# Changes to a nanobody designed against a *Marinomonas spartinae* SCP-2 sterol transfer family protein

Target, an SCP-2 sterol transfer family protein (possibly one domain of it): MSEVKAVFDAMLGRFDADEADDMSAVFQFDMDEGEHYHLSIEDGKCALAEGEHDDPTVTLEMDLQTLKDVMSGELDGMAAFMQGKIRADGDVMLATKLTQIFPH

Starting nanobody, numbered sequentially along the chain: QVQLQESGGGLVQAGGSLRLSCATSTHLSNILTMAWFRQAPGKEREFVAVLLISLGSTDYANSVKNRFTISRDNAKNTVYLQMNSLKPEDTAVYYCAAVPLASLGRLNEDSINWGQGTQVTVSS

Predicted structure:
């Protein structure tokens, strides 16, 4: 299992269905390491899949260390963006909720 | 484009306080994120504080946590940085930054609007 996959598996395990109530969204993660994953949320459930989704709600590009730091709370997500560590395309307001949906 | 004007910088002794202001050219409701960054001579620009306007949530760099507070006044379209217990290592040019709501759909470095900066000097 890749180090990238392991991080997404851990993230999935932290999914908070109450925070994602009524949410319908696909978070596409295009990792600089070359692996890509998406988290699909529907009806209080979250599924992880490898690859590129056909119609993601938001696409996030970053390296694995940045993902770890943001999801652990060591690095603020908007700060990471403003430092050039994350590029975001799509529904940015939804992306700001990631640490609520996948709490540390 | 959102125009940003910082003010409130200056010279202060260690242990002192300053409040920086960042006046915006638009209603704050048109802004996704306001943030403060700083740059000391010979160093990269570093994050200080962020405010998500719609949610009201804030976050801070570890080096300033519990000493600095970001806040806003919607009536004045102004965001503040209250800096307490200042240390010589806080000496820097402080920049206000904004990400407008109009940037929704694609975020990149061009989405960030920067102020001109205000100098803060903390003497020992």
């Amino acid at each position: 299992m890749s180090e990238v996959k392991a991080v997404f598996d851990a993230m999935l395990g932290r999914f908070d269905a109450d925070e994602a109530d009524d949410m319908s969204a696909v978070f596409q993660f295009d990792m600089d390491e070359g692996e890509h994953y998406h988290l699909s949320i529907e009806d209080g459930k979250c599924a992880l899949a490898e690859g590129e989704h056909d119609d993601p709600t938001v696409t996030l590009e970053m390296d694995l260390q940045t993902l770890k730091d943001v999801m652990s709370g060591e690095l603020d997500g908007m700060a990471a963006f403003m430092q050039g560590k994350i590029r975001a395309d799509g529904d940015v307001m939804l992306a700001t909720k990631l640490t609520q949906i996948f709490p540390h | 484009q959102v125009q940003l004007q910082e003010s409130g910088g200056g010279l202060v002794q260690a242990g002192g306080s300053l409040r920086l202001s960042c006046a915006t050219s638009t209603h704050l409701s048109n802004i996704l994120t306001m943030a403060w960054f700083r740059q000391a001579p010979g160093k990269e620009r570093e994050f200080v504080a962020v405010l998500l306007i719609s949610l009201g949530s804030t976050d801070y760099a570890n080096s300033v946590k519990n000493r600095f507070t970001i806040s806003r006044d919607n009536a004045k379209n102004t965001v503040y940085l209250q800096m307490n217990s200042l240390k010589p290592e806080d000496t820097a040019v402080y920049y206000c930054a904004a990400v407008p709501l109009a940037s929704l759909g694609r975020l990149n470095e061009d989405s960030i609007n920067w102020g001109q900066g205000t100098q803060v000097t903390v003497s020992s």

All structures and effects on binding came from computational prediction, and none was measured.

## 1. V99W/G105N/L107W

With V99W/G105N/L107W in CDR3, binding was predicted to be disfavored. Originally, V99 lay against target M82, L107 met target F81 and V92, and G105 grazed target G90. The mutant could not be placed reliably, perhaps because two tryptophans were too bulky. The starting design remained the parent, the best design so far.

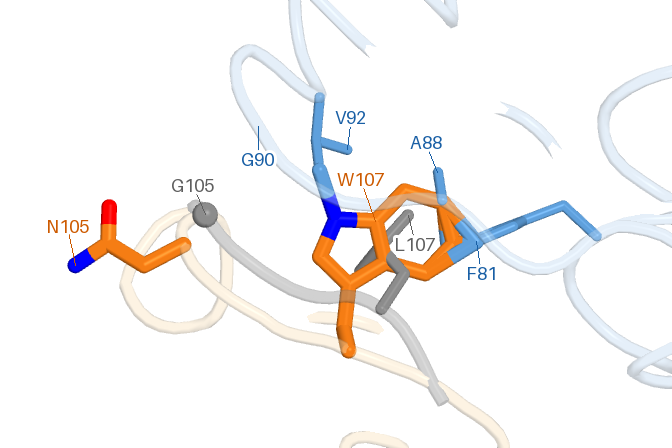
L107W and G105N near target F81, A88, G90 and V92, with old side chains gray, new ones orange and target residues blue. Throughout, dashed lines are the polar contacts of just the one model drawn; the text goes by what most predictions agree on, which may be fewer bonds.

## 2. G105R

The modeled complex suggested that G105R tightened binding. Where glycine had only brushed target G90, arginine reached target M93 and formed a salt bridge with target D91. Binder L104 also gained a backbone hydrogen bond to target V92, so both charge pairing and loop placement may have helped. This mutant became the parent.

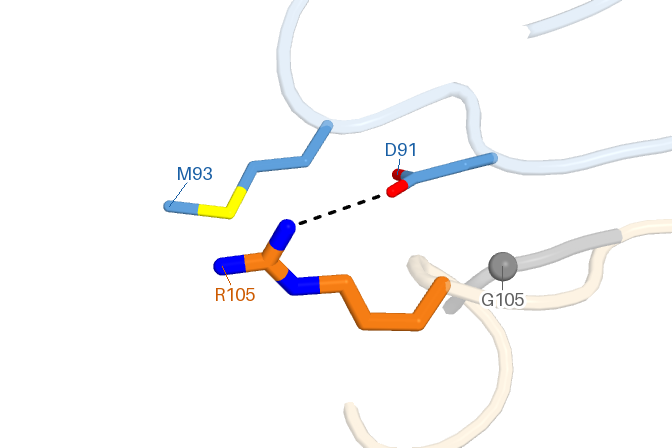
G105R near target D91 and M93, with the old binder superposed on the new pose.

## 3. T33S/L107Y/I112V

For T33S/L107Y/I112V, predicted binding rose sharply. In CDR1, S33 kept target M78 but released M82, while CDR3 V112 kept target M82 but released F81. Y107 left target M78, retained F81 and V92, and moved its backbone hydrogen bond from target G90 to A88.

The pose shifted, bringing binder L32 onto target V92 and M93 and pairing binder R105 with target D89, while binder L104 lost its hydrogen bond. Better overall seating may explain the gain, though no single change could be credited. All three were carried forward.

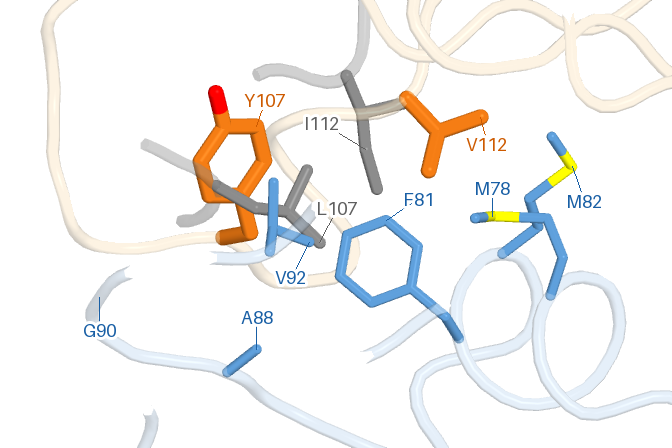
L107Y and I112V near target M78, F81, M82, A88, G90 and V92.

## 4. R105S

The R105S mutant was predicted to bind about as strongly as the parent. Serine lost the salt bridge to target D89 but preserved the backbone hydrogen bond to target G90, implying that the charge added little in this pose. R105 was retained.

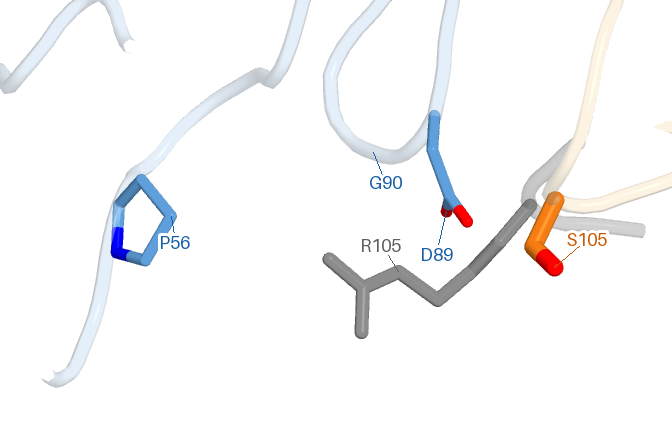
R105S near target P56, D89 and G90.

## 5. L32P/Y107Q/V112G

Under L32P/Y107Q/V112G, the computed interaction was strongly disfavored. In the parent, L32 contacted target M78, V92, M93 and T96, while Y107 and V112 together covered target F81, V92 and M82. No dependable pose emerged, plausibly because so much hydrophobic surface was removed at once.

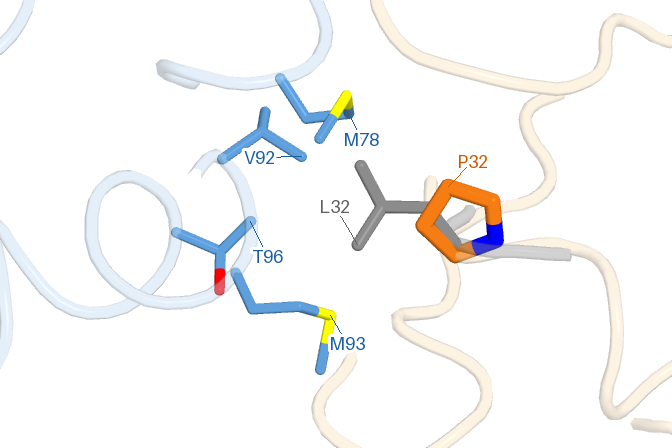
L32P near target M78, V92, M93 and T96, with the mutant superposed on the parent's pose.

## 6. V112Q

Modeling suggested that V112Q greatly loosened binding. Glutamine still touched target M82 and added a hydrogen bond to its backbone, but binder L32, F37 and R105 lost contacts with target V92, A79 and D89, respectively. A longer, polar side chain here may have unsettled the wider interface.

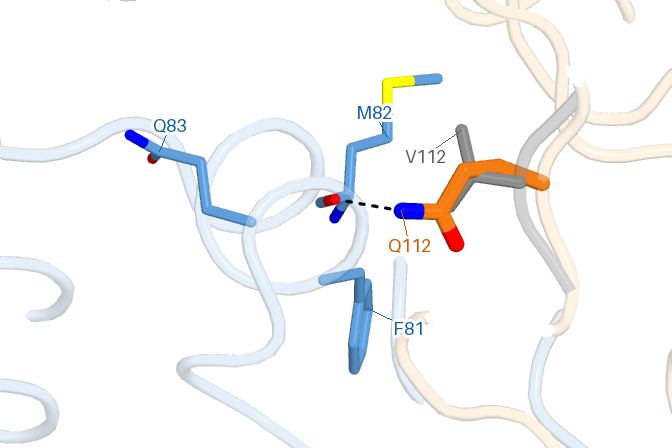
V112Q near target F81, M82 and Q83.

## 7. Y107F

With Y107F, predicted binding fell steeply. Phenylalanine kept tyrosine's contacts and added packing against target M78 and A88, yet binder L32, L52 and V99 separated from target V92, T96 and F81, respectively. The hydroxyl apparently mattered, although no direct contact showed why.

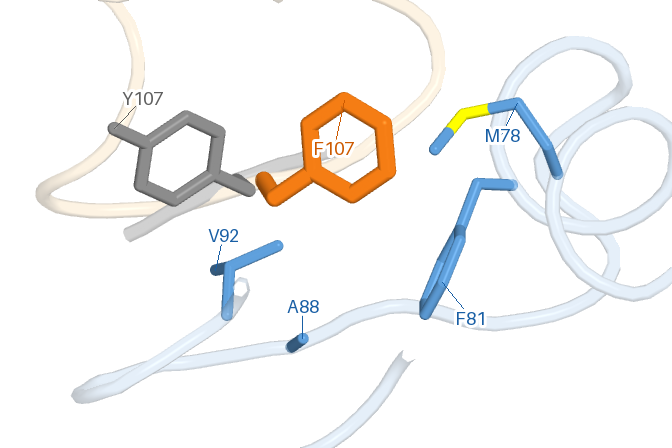
Y107F near target M78, F81, A88 and V92.

## 8. A97M

The A97M mutant was expected to bind far less strongly. Alanine, at the base of CDR3, had only skimmed target M82, and methionine left the binding geometry uncertain. There was probably too little room for a long side chain.

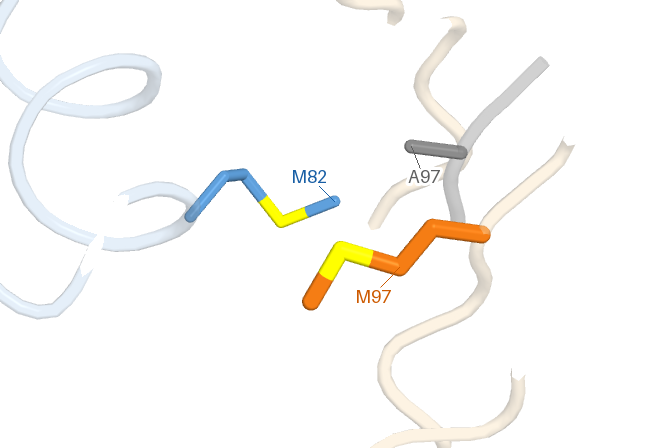
A97M near target M82.

## 9. V112P

With V112P, the modeled interaction was heavily disfavored. Proline stayed against target M82, but binder L32, R105 and E109 lost contacts with target V92, D89 and G84, respectively. Its constrained backbone may have distorted CDR3.

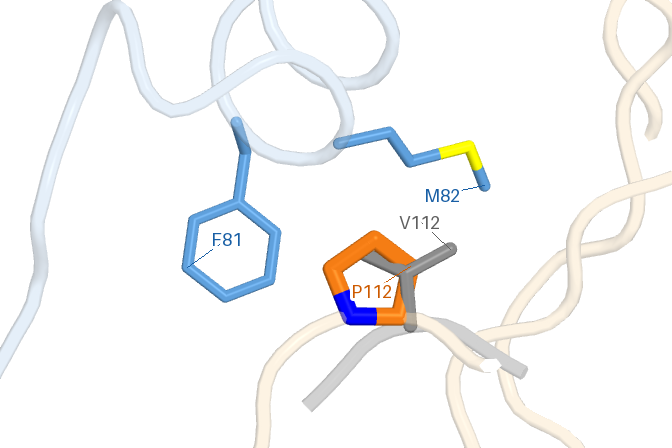
V112P near target F81 and M82.

## 10. E109D

The modeled complex indicated that E109D loosened binding. Both acids touched target G84, but with aspartate, binder N108 left target R87 and binder R105 lost its salt bridge. Since charge was conserved, the shorter side chain may have displaced the neighboring loop.

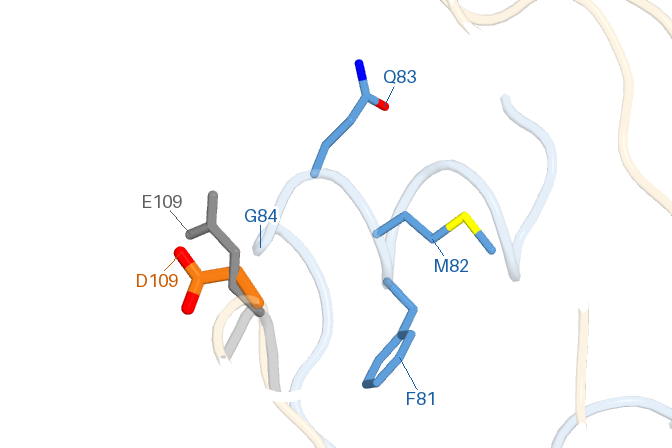
E109D near target F81, M82, Q83 and G84.

## 11. L32G/L101M/N108R

For L32G/L101M/N108R, computed binding dropped markedly. None of the new residues held a stable contact, whereas L32 had covered the patch around target M78, L101 had met target M93, and N108 target R87. CDR3 also lost its backbone hydrogen bonds to target A88 and G90. New contacts from binder L104 to target V92 and M93 apparently could not compensate.

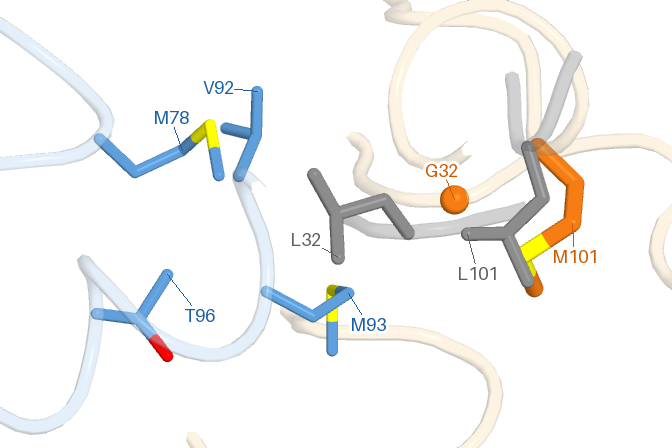
L32G and L101M near target M78, V92, M93 and T96.

## 12. A102S/R105G/Y107L

The A102S/R105G/Y107L mutant was predicted to bind less strongly. Position 102 had no lasting target contact before or after, and L107 kept tyrosine's partners. G105 preserved the backbone bond to target G90 but not the salt bridge, and binder L32 left target V92. Because R105S had been tolerated, losing tyrosine was a plausible cause, though not an isolated one.

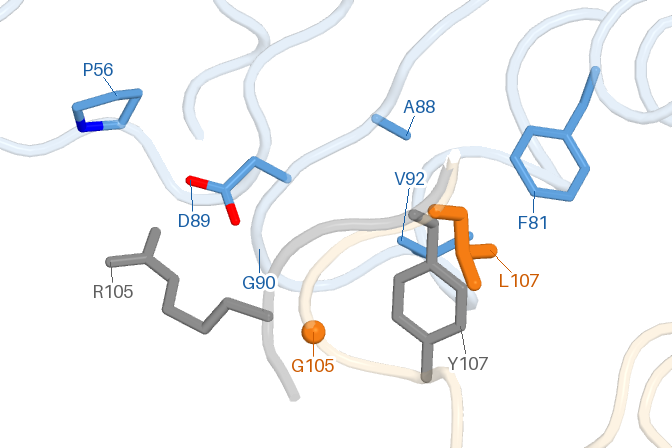
Y107L and R105G near target P56, F81, A88, D89, G90 and V92.

## 13. S54K

Under S54K in CDR2, the predicted interaction was essentially unaffected. Lysine rested against target M93, which serine had scarcely reached, but found no charged partner. The extra contact seemed to add little, and S54 was kept.

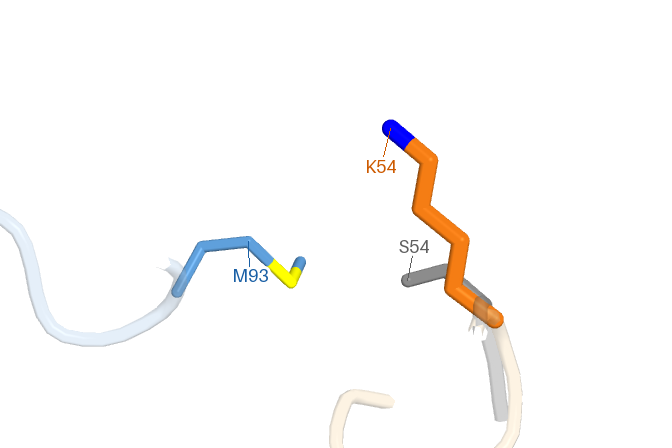
S54K near target M93.

## 14. N108F

Modeling indicated that N108F loosened binding substantially. Phenylalanine gave up asparagine's contact with target R87 and only grazed target F81 and A88. Binder L32 and L52 also parted from target V92 and T96, respectively, suggesting that the ring disturbed the fit without finding a pocket.

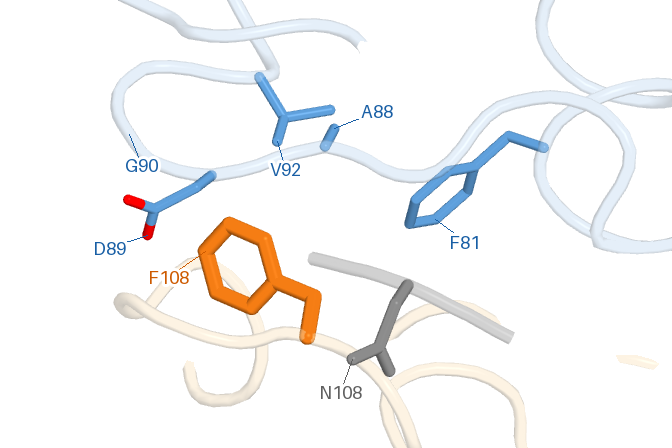
N108F near target F81, A88, D89, G90 and V92, with the old binder superposed on the new pose.

## 15. L52Y

With L52Y in CDR2, predicted binding went up. Tyrosine preserved leucine's packing against target M78 and T96 and added hydrogen bonds to target D76 and the M78 backbone. Binder L55 and A97 also settled against target T96 and M82, respectively. A ring with a polar tip seemed to suit this edge of the hydrophobic patch, and the mutant became the parent.

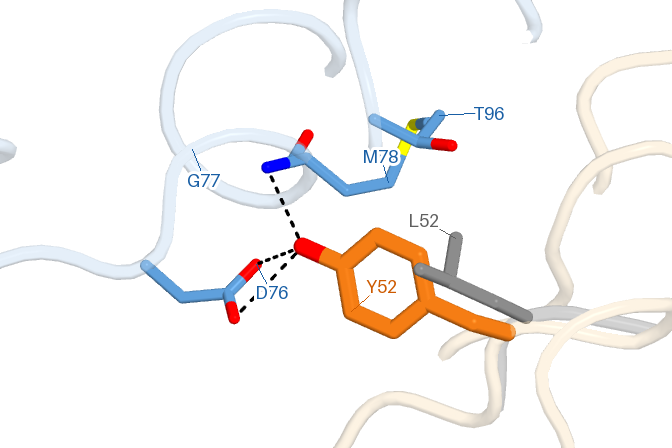
L52Y near target D76, G77, M78 and T96.

## 16. Y107M

The Y107M mutant was expected to bind less strongly. Methionine retained tyrosine's contacts and reached target M78, but binder L32 lost target V92 and T96, and binder S54 lost target M93. As with phenylalanine, local gains came with distant losses, suggesting that tyrosine supported the overall pose.

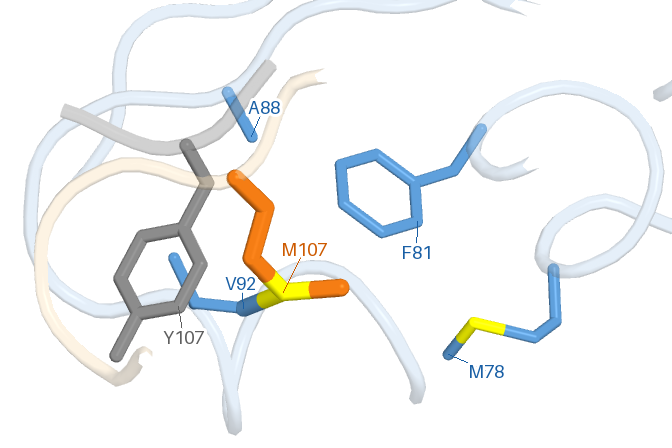
Y107M near target M78, F81, A88 and V92.

## Final design and target preferences

The best design was mutant 15, which carried T33S/L52Y/G105R/L107Y/I112V. Its interface was modeled with confidence, and its predicted binding was far better than that of the starting nanobody.

Final sequence: QVQLQESGGGLVQAGGSLRLSCATSTHLSNILSMAWFRQAPGKEREFVAVLYISLGSTDYANSVKNRFTISRDNAKNTVYLQMNSLKPEDTAVYYCAAVPLASLRRYNEDSVNWGQGTQVTVSS

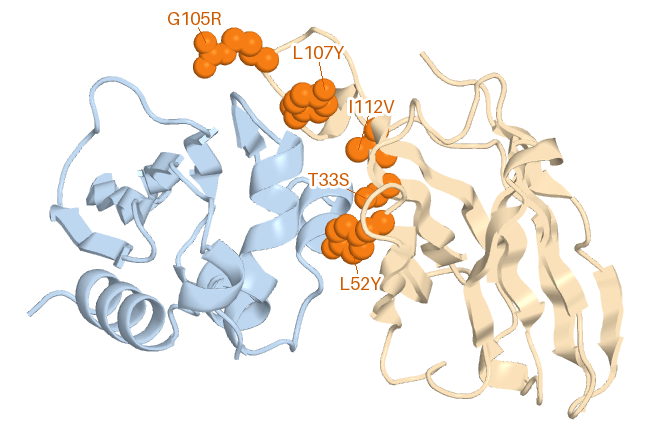
The final complex, with the target pale blue, the binder pale orange and side chains that differ from the start as orange spheres.

The predictions favored hydrophobic coverage of target M78, F81, M82, V92 and M93 by binder L32, F37, V99, L101, Y107 and V112, together with backbone hydrogen bonds from CDR3 to target A88 and G90. On the binder, they preferred tyrosine at 107 over phenylalanine or methionine, tyrosine at 52 to reach target D76, and compact, nonpolar valine at 112. Serine at 105 and lysine at 54 were tolerated.

They disfavored bulk at binder positions 97 and 108, glutamine or proline at 112, a shorter acid at 109, and combined changes that removed L32. An added local contact was no advantage when packing elsewhere was lost.